# An antibody Fv on the helix and loop of an archaeal UPF0248 protein

The binder covers the N-terminal helix of the archaeal UPF0248 protein J2P12_04295, the glycine- and proline-containing loop that follows it, and parts of the neighboring strands. This surface combines exposed backbone with hydrophobic patches and a charged rim.

Target sequence: MRSLLSRILHGPGTYADIEVVYRHRGVPNDELTIKVSTISRLGRGWFMLADRETQIPYHRVLTVKNSRSGEILWKKRQPDQN

Starting Fv: VH: EVKLLESGPGLVQPSQTLSLTCTVSGFSLTSSTISWVRQPPGKGLEWIAAILFFGEKLYNSALKSRLSINRDTSKSQVFLKMNSLQTEDTAIYFCTRNGGDDDVGYWGPGTMVTVSS VL: DIQMTQSPPSLSASLGDKVTITCQASQDILPFLAWYQQKPGKAPRQLIRYASILNLGTPSRFSGSGSGRDFSFSISNVASEDIASYYCLQGYEDTTFGAGTKLEIK

Structure prediction before any mutation:
Amino acid sequence: MRSLLSRILHGPGTYADIEVVYRHRGVPNDELTIKVSTISRLGRGWFMLADRETQIPYHRVLTVKNSRSGEILWKKRQPDQN
Amino acid sequence: EVKLLESGPGLVQPSQTLSLTCTVSGFSLTSSTISWVRQPPGKGLEWIAAILFFGEKLYNSALKSRLSINRDTSKSQVFLKMNSLQTEDTAIYFCTRNGGDDDVGYWGPGTMVTVSS
Amino acid sequence: DIQMTQSPPSLSASLGDKVTITCQASQDILPFLAWYQQKPGKAPRQLIRYASILNLGTPSRFSGSGSGRDFSFSISNVASEDIASYYCLQGYEDTTFGAGTKLEIK
């Protein structure tokens, strides 16, 4: 996850189109969506939000997507559903 | 208005250290990633290094041992140093910006660096 | 170390033609690919980001497609202002340009 976010932030396009969906208890569907441009630091096991205080562990990330195209760049593997 | 302008020594000798400056205006370095790209005369483009908006540094792995990228956010300047110059380092050097909300890529006009005895 | 194989190295086209340039990556790079135009004596200009998304100001006759390893860039109705070199750029790891394609008009 850290490597993917780093690639997005220094990659060949703008990162304005890229969003992260992560698990957050107490909101509808227990998910929040942020733009990668609001990340203020990439730590070893977490990324920091724009407040420069709140740290989100990488394991809470559910989806990384391109908001303009709708393309899913990464999605957390779910248990089999049969 | 977003602008980038490279400045450098023009002519340098082999084994010397290259020092380049990218001076930016119209945006904050704390909201943009700045990259350096070079192009030898008559040849293709080569990415060199980047500094992310939060200060993380990335280097072309083939050149990493000779490179250092730094910035002074208060002066709106990004610096590239390259040690142990060789004639193969002769190129136009560009700085370029990637902003989070920017649909348009911004490039400086480039600065020519010639490495010759 | 991701290698980008760009083809062809040069193209000669007539006005109004459709041309296609390809880039093949040595590994899966997802959609982390951009297309650049460089006119003689000028800085490069990014035309397309994330393989298929046109940047602001890119004429609609330009298009890109692909994902994974295989990517295409096309110009419909080639015009004289399209005389340039074209480069793909992968941004998945260590950021690498393709070798370039020079487009000339007959």

Binder residues carry H: for the heavy chain or L: for the light chain, while unprefixed residues, such as H10 and L9, belong to the target. Numbering runs sequentially along each chain and follows no antibody scheme. All structures and binding outcomes here are computed, not measured. Each candidate is built on the running best and compared with it.

## The Y15 side of the site

H:G100→D/L:T95→Q is predicted to leave binding to the target about unchanged. In CDR-H3, aspartate gives up the glycine's backbone hydrogen bond with A16 and rests against Y15 and S37. In CDR-L3, glutamine reaches the backbone of H10, a residue that threonine only grazes. Loss and gain may cancel, or both may be minor. The starting design remains the running best.

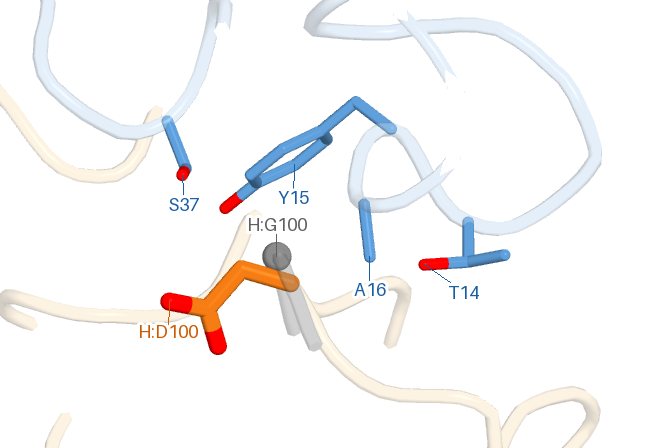
H:G100→D beside T14, Y15, A16 and S37, with the old side chain in gray, the new one in orange and target residues in blue. In every panel, a dashed line is a polar contact in that particular model; the discussion ignores those that don't recur across predictions.

For the H:F53→S/L:L33→F variant, predicted affinity stays roughly level. Serine abandons the CDR-H2 phenylalanine's packing against L9, Y15 and I39, while either residue at L:33 scarcely reaches P12. The contacts do not explain why losing the ring costs so little. Neither mutation is kept.

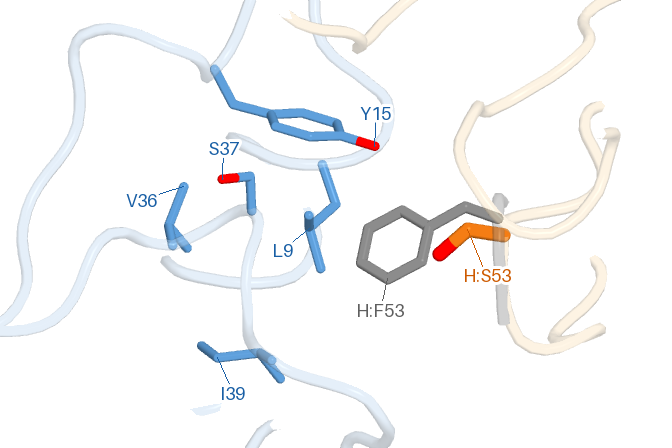
H:F53→S with target residues L9, Y15, V36, S37 and I39.

## Around H10 and the adjoining loop

The H:L58→F/L:L30→S pair boosts modeled affinity. In CDR-H2, phenylalanine takes over leucine's contact with H10, and a flat ring may suit the imidazole better than a branched chain does. In CDR-L1, serine removes a hydrophobic side chain that hardly meets L73. Either could be responsible, and both enter the running best.

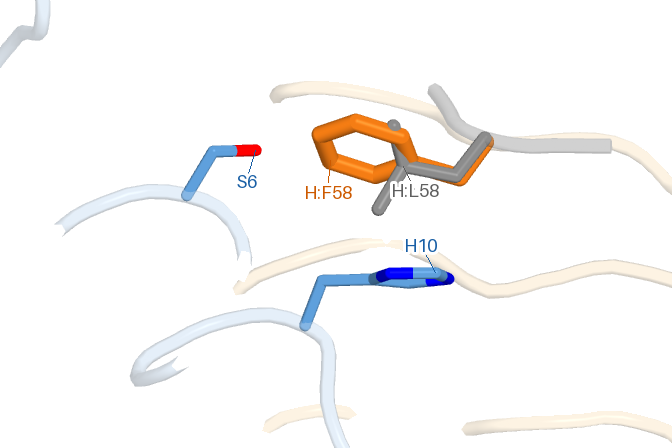
H:L58→F with target residues S6 and H10.

The next candidate carries H:F58→L/L:Y50→D, which appears in the model to impair binding. The restored leucine still touches H10. In CDR-L2, tyrosine lies against G13 and I18 and hydrogen-bonds to the T14 backbone, whereas aspartate offers only a hydrogen bond to N66. Lost aromatic surface at either position is a plausible cause, and the pair is dropped.

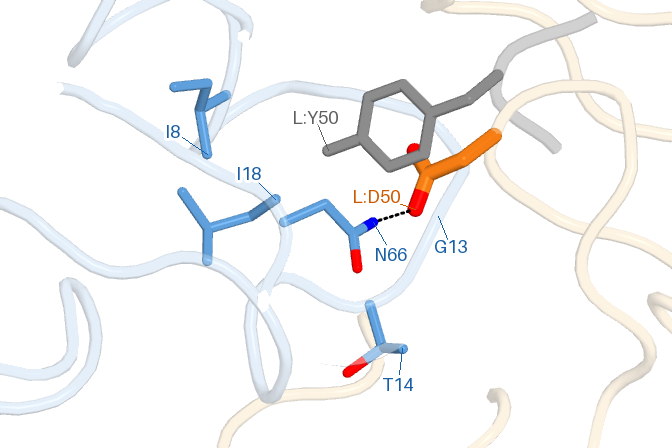
L:Y50→D with target residues I8, G13, T14, I18 and N66.

H:E56→N/H:F58→E is predicted to weaken binding. Neutral asparagine cannot keep the salt bridge from H:E56 to R2. Glutamate at H:58 touches H10 and hydrogen-bonds to it, but this apparently fails to repay the combined loss of an ion pair and a ring. The running best stands.

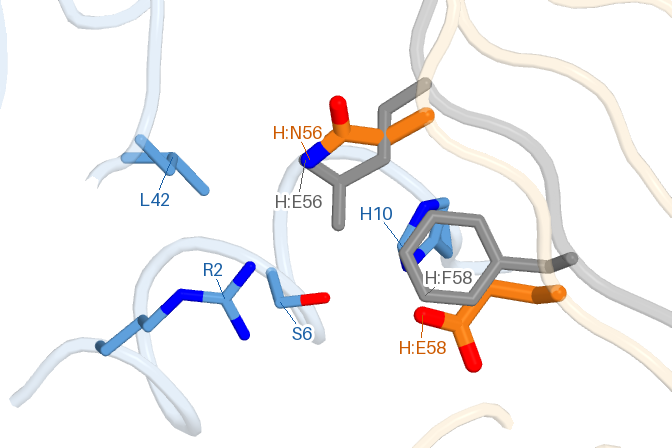
H:E56→N/H:F58→E with target residues R2, S6, H10 and L42.

For the H:S31→R/L:T95→Q variant, computed affinity rises. Arginine in CDR-H1, like the serine before it, only brushes Y15. The longer glutamine again hydrogen-bonds to the H10 backbone and now also packs against G11. That is the more visible gain, but the same glutamine brought no net benefit in the first candidate, so it cannot take sole credit. Both mutations are carried forward.

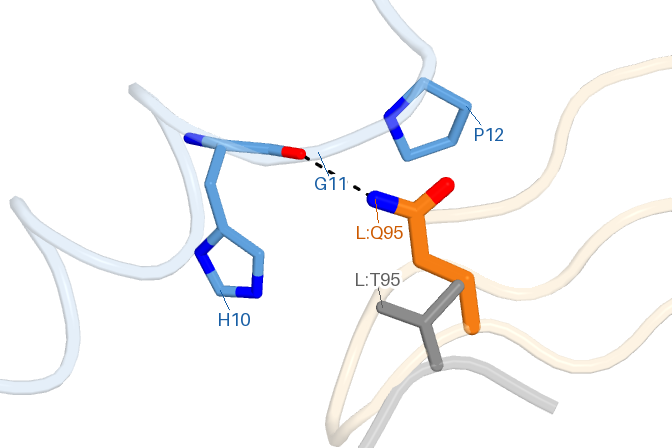
L:T95→Q with target residues H10, G11 and P12.

The H:F53→S/H:F58→E pair severely compromises predicted affinity. Serine again leaves L9, Y15 and I39, and glutamate touches H10 without its earlier hydrogen bond. Light-chain contacts with T14, E71 and L73 also lapse. Since H:S53 was tolerated in another pairing, the cost may come from H:E58 or from removing both rings together. Neither is retained.

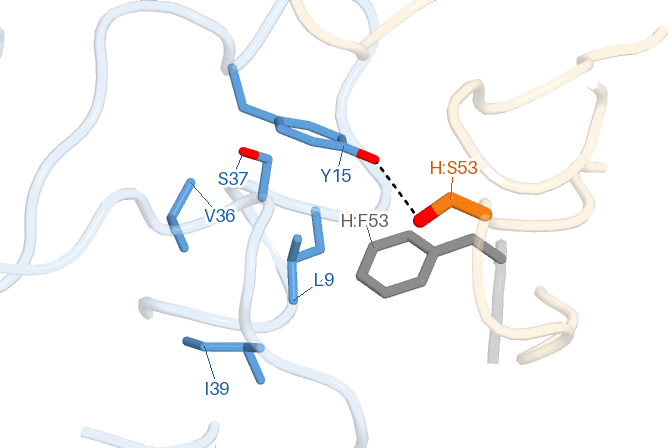
H:F53→S with target residues L9, Y15, V36, S37 and I39.

## The stretch from G13 to I18

Modeled next is H:G100→T/L:Y50→G, and it appears to impair binding. Threonine packs against Y15 but loses the glycine's backbone hydrogen bonds to Y15 and A16. Glycine at L:50 keeps none of the tyrosine's hold on G13, T14 and I18. The emptied tyrosine site is a likely contributor, though the effects are not separated. The candidate is set aside.

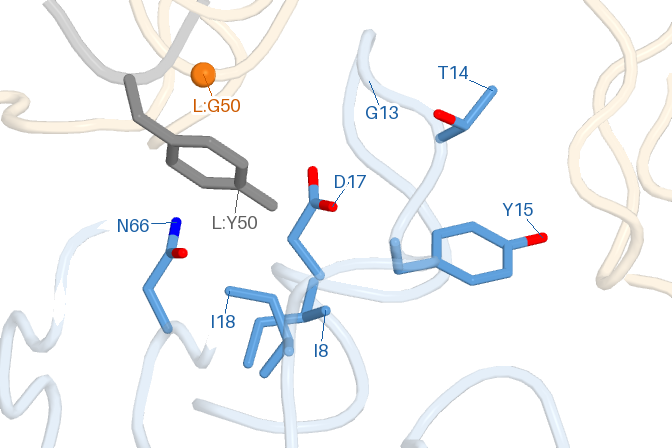
L:Y50→G with target residues I8, G13, T14, Y15, D17, I18 and N66.

H:F53→W/L:Y50→R weakens binding in the prediction. Tryptophan retains L9 and Y15, adds S37 and hydrogen-bonds to the I39 backbone. Arginine keeps the bond to T14 and forms salt bridges with D17 and E71, but gives up packing on G13 and I18. Elsewhere, L:Q46 loses its bond to P12. Exposed salt bridges often yield little because water competes for the charges, and the larger side chains may disturb the fit. Both are discarded.

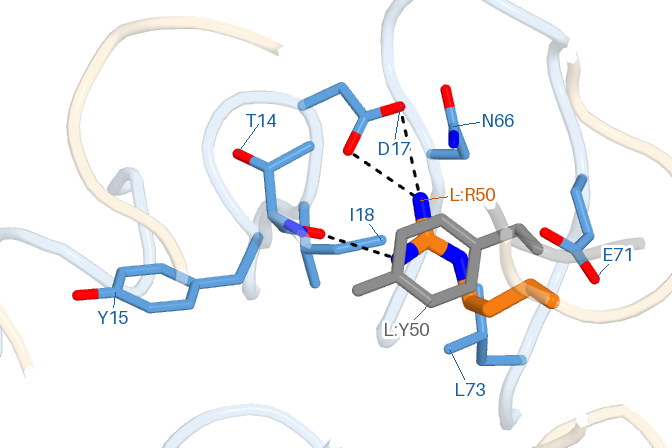
L:Y50→R with target residues T14, Y15, D17, I18, N66, E71 and L73.

For the H:N98→V/L:F32→Q variant, predicted affinity falls sharply. Valine has no amide to replace the CDR-H3 asparagine's hydrogen bond to the G13 backbone, and it sits only loosely against the loop. In CDR-L1, phenylalanine packs among L4, R7, I8 and L73, while glutamine just skims I8. Each mutation mismatches its surroundings, one nonpolar against backbone and the other polar against a largely hydrophobic patch. Their shares are unknown, and neither is kept.

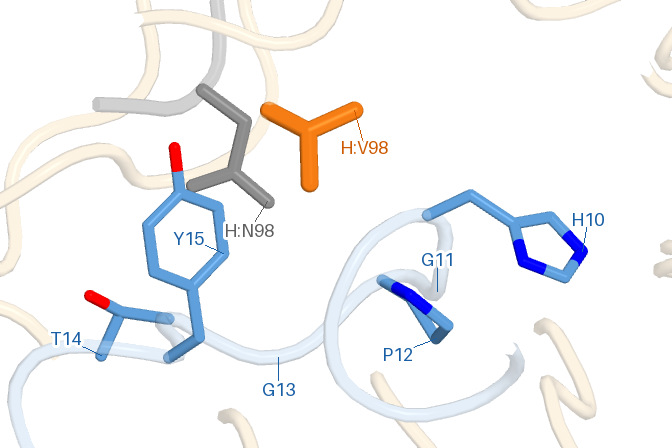
H:N98→V with target residues H10, G11, P12, G13, T14 and Y15.

The H:G100→D mutation, this time alone, largely spares modeled affinity. Aspartate trades the backbone bonds to Y15 and A16 for packing on Y15 and S37, while H:R31 picks up a backbone hydrogen bond to Y15. The glycine's bonds therefore seem replaceable. With no clear gain, the running best is unchanged.

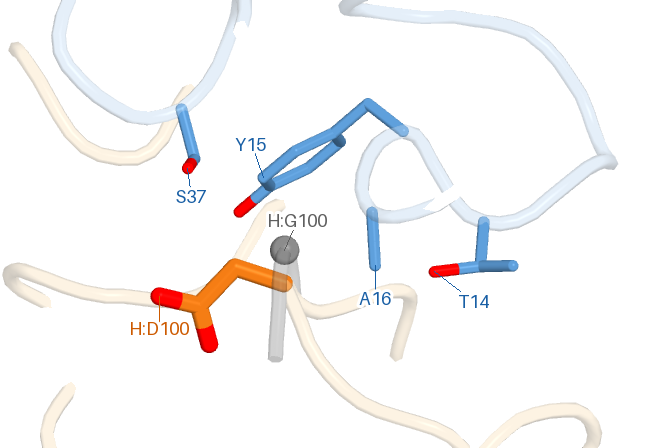
H:G100→D with target residues T14, Y15, A16 and S37.

## R7, D17 and the surrounding rim

With L:Y92→L in CDR-L3, the model points to impaired binding. Leucine still touches R7, but the backbone hydrogen bond to that residue disappears, and L:F32 loses contact with R7 and L73. An aromatic ring can lie against arginine's guanidinium group in a way leucine cannot, and it may also brace L:F32. Tyrosine stays.

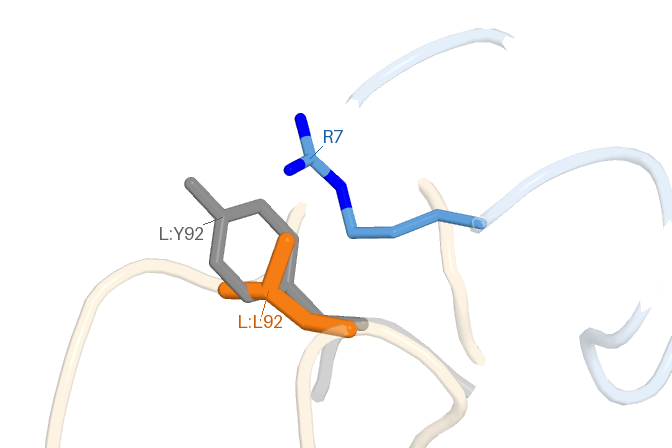
L:Y92→L with target residue R7.

L:R49→T is expected to weaken binding. This framework arginine lies along G13 and T14 and forms a salt bridge with D17, while the short threonine hardly reaches the loop. The mutation does remove a positive charge near R68, but the lost packing and ion pair seem to matter more. Arginine is retained.

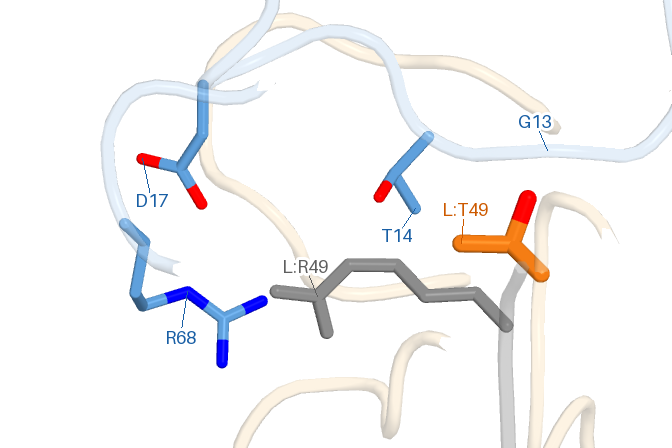
L:R49→T with target residues G13, T14, D17 and R68.

For the H:G100→A variant, computed affinity rises. Alanine only lightly touches Y15 and A16, and the glycine's backbone hydrogen bonds are gone, so the contacts do not explain the gain. A methyl group may restrict the flexibility of CDR-H3 without the added bulk or polarity of aspartate and threonine. Alanine joins the running best.

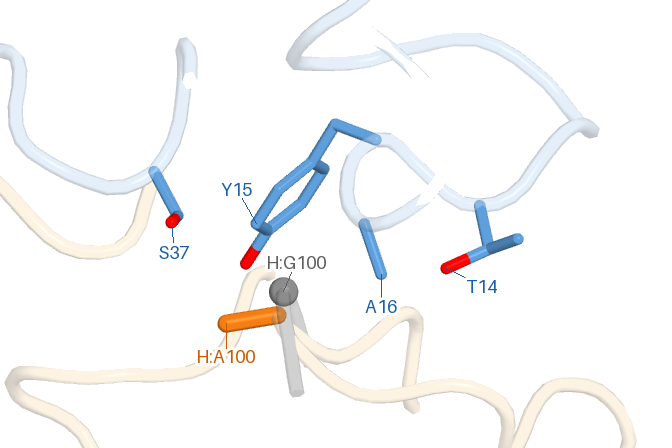
H:G100→A with target residues T14, Y15, A16 and S37.

The H:L52→Q/H:D101→G pair compromises predicted affinity. Glutamine in CDR-H2 keeps H10 and hydrogen-bonds to S6, but surrenders leucine's packing on L9, which H:F54 also loses. Glycine in CDR-H3 loses the backbone bond to T14 and may loosen that loop. The new polar contacts apparently cannot offset these losses, and the pair is dropped.

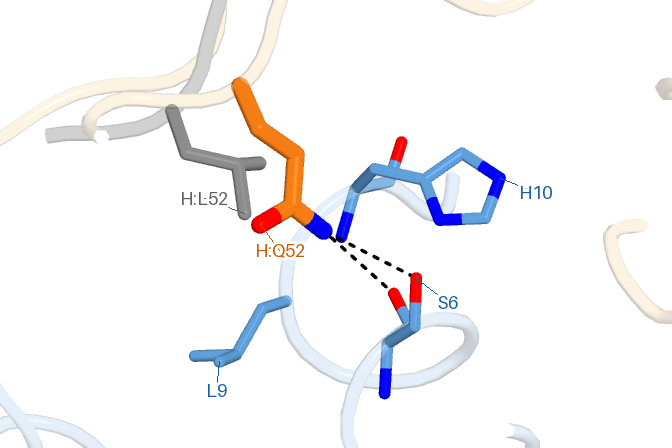
H:L52→Q with target residues S6, L9 and H10.

What is modeled next is L:I53→T, and it appears to impair binding. The CDR-L2 isoleucine rests on S69, whereas the smaller threonine only grazes N66, R68 and S69. L:Y50 also loses G13, and H:G99 its bond to T14, suggesting that nonpolar bulk at the edge helps seat the central loop. Isoleucine stays.

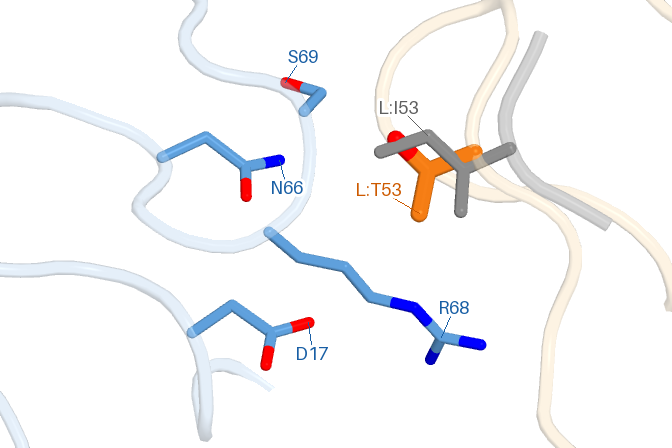
L:I53→T with target residues D17, N66, R68 and S69.

L:Y92→L, now in the design containing H:A100, is predicted to weaken binding greatly. This time leucine keeps both the packing and the backbone hydrogen bond with R7, yet L:F32 again loses R7. The common factor seems to be the missing ring and its effect on L:F32, although the contacts do not explain the larger penalty. The mutation is not kept.

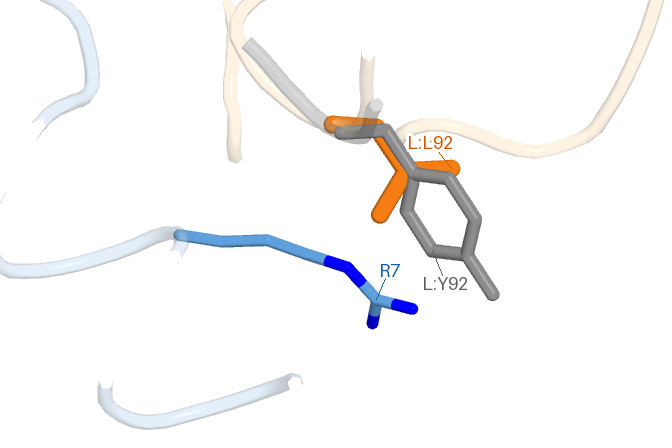
L:Y92→L with target residue R7.

## The whole interface

The best design overall carries H:S31→R/H:L58→F/H:G100→A/L:L30→S/L:T95→Q. It is predicted to bind far better than the starting Fv, with moderate confidence in the modeled interface.

Final Fv: VH: EVKLLESGPGLVQPSQTLSLTCTVSGFSLTRSTISWVRQPPGKGLEWIAAILFFGEKFYNSALKSRLSINRDTSKSQVFLKMNSLQTEDTAIYFCTRNGADDDVGYWGPGTMVTVSS VL: DIQMTQSPPSLSASLGDKVTITCQASQDISPFLAWYQQKPGKAPRQLIRYASILNLGTPSRFSGSGSGRDFSFSISNVASEDIASYYCLQGYEDQTFGAGTKLEIK

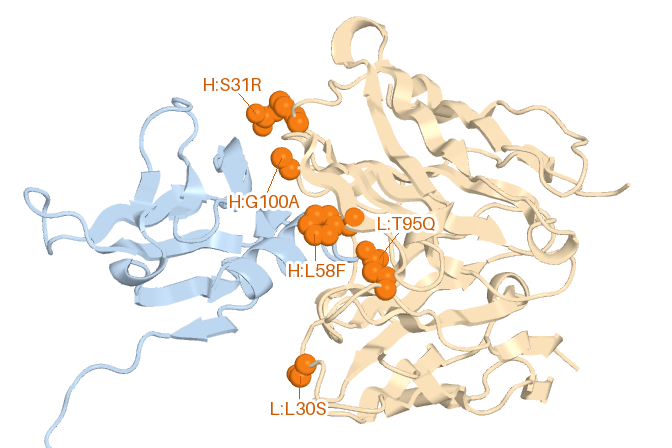
The final complex, with the target in pale blue, the binder in pale orange and side chains that differ from the start as orange spheres.

On the target's helix, the predictions favor aromatic and hydrophobic cover: L:Y92 against R7, L:F32 among L4, I8 and L73, H:F58 on H10, and H:L52 on L9. The tyrosine is supported by single mutations, the others only by pairs. H:F53 and H:F54 also cover L9, although H:F53 proves dispensable in one setting.

Along the backbone from H10 to T14, the favored designs place hydrogen-bonding partners, including L:Q95, H:N98, L:Q46 and H:D101, with L:Y50 lying against G13 and I18. Beside Y15 and A16, alanine is the preferred residue at H:100. At the rim, the predictions favor the long, positive L:R49 opposite D17 and the nonpolar L:I53 against S69, and the best design keeps the acidic H:E56 opposite R2.

The predictions argue against leucine at L:92 and threonine at L:49 or L:53. They also disfavor trading packing for new polar contacts: candidates that do so at H:52, H:58 or L:50 all lose modeled affinity, even where a hydrogen bond or salt bridge is gained.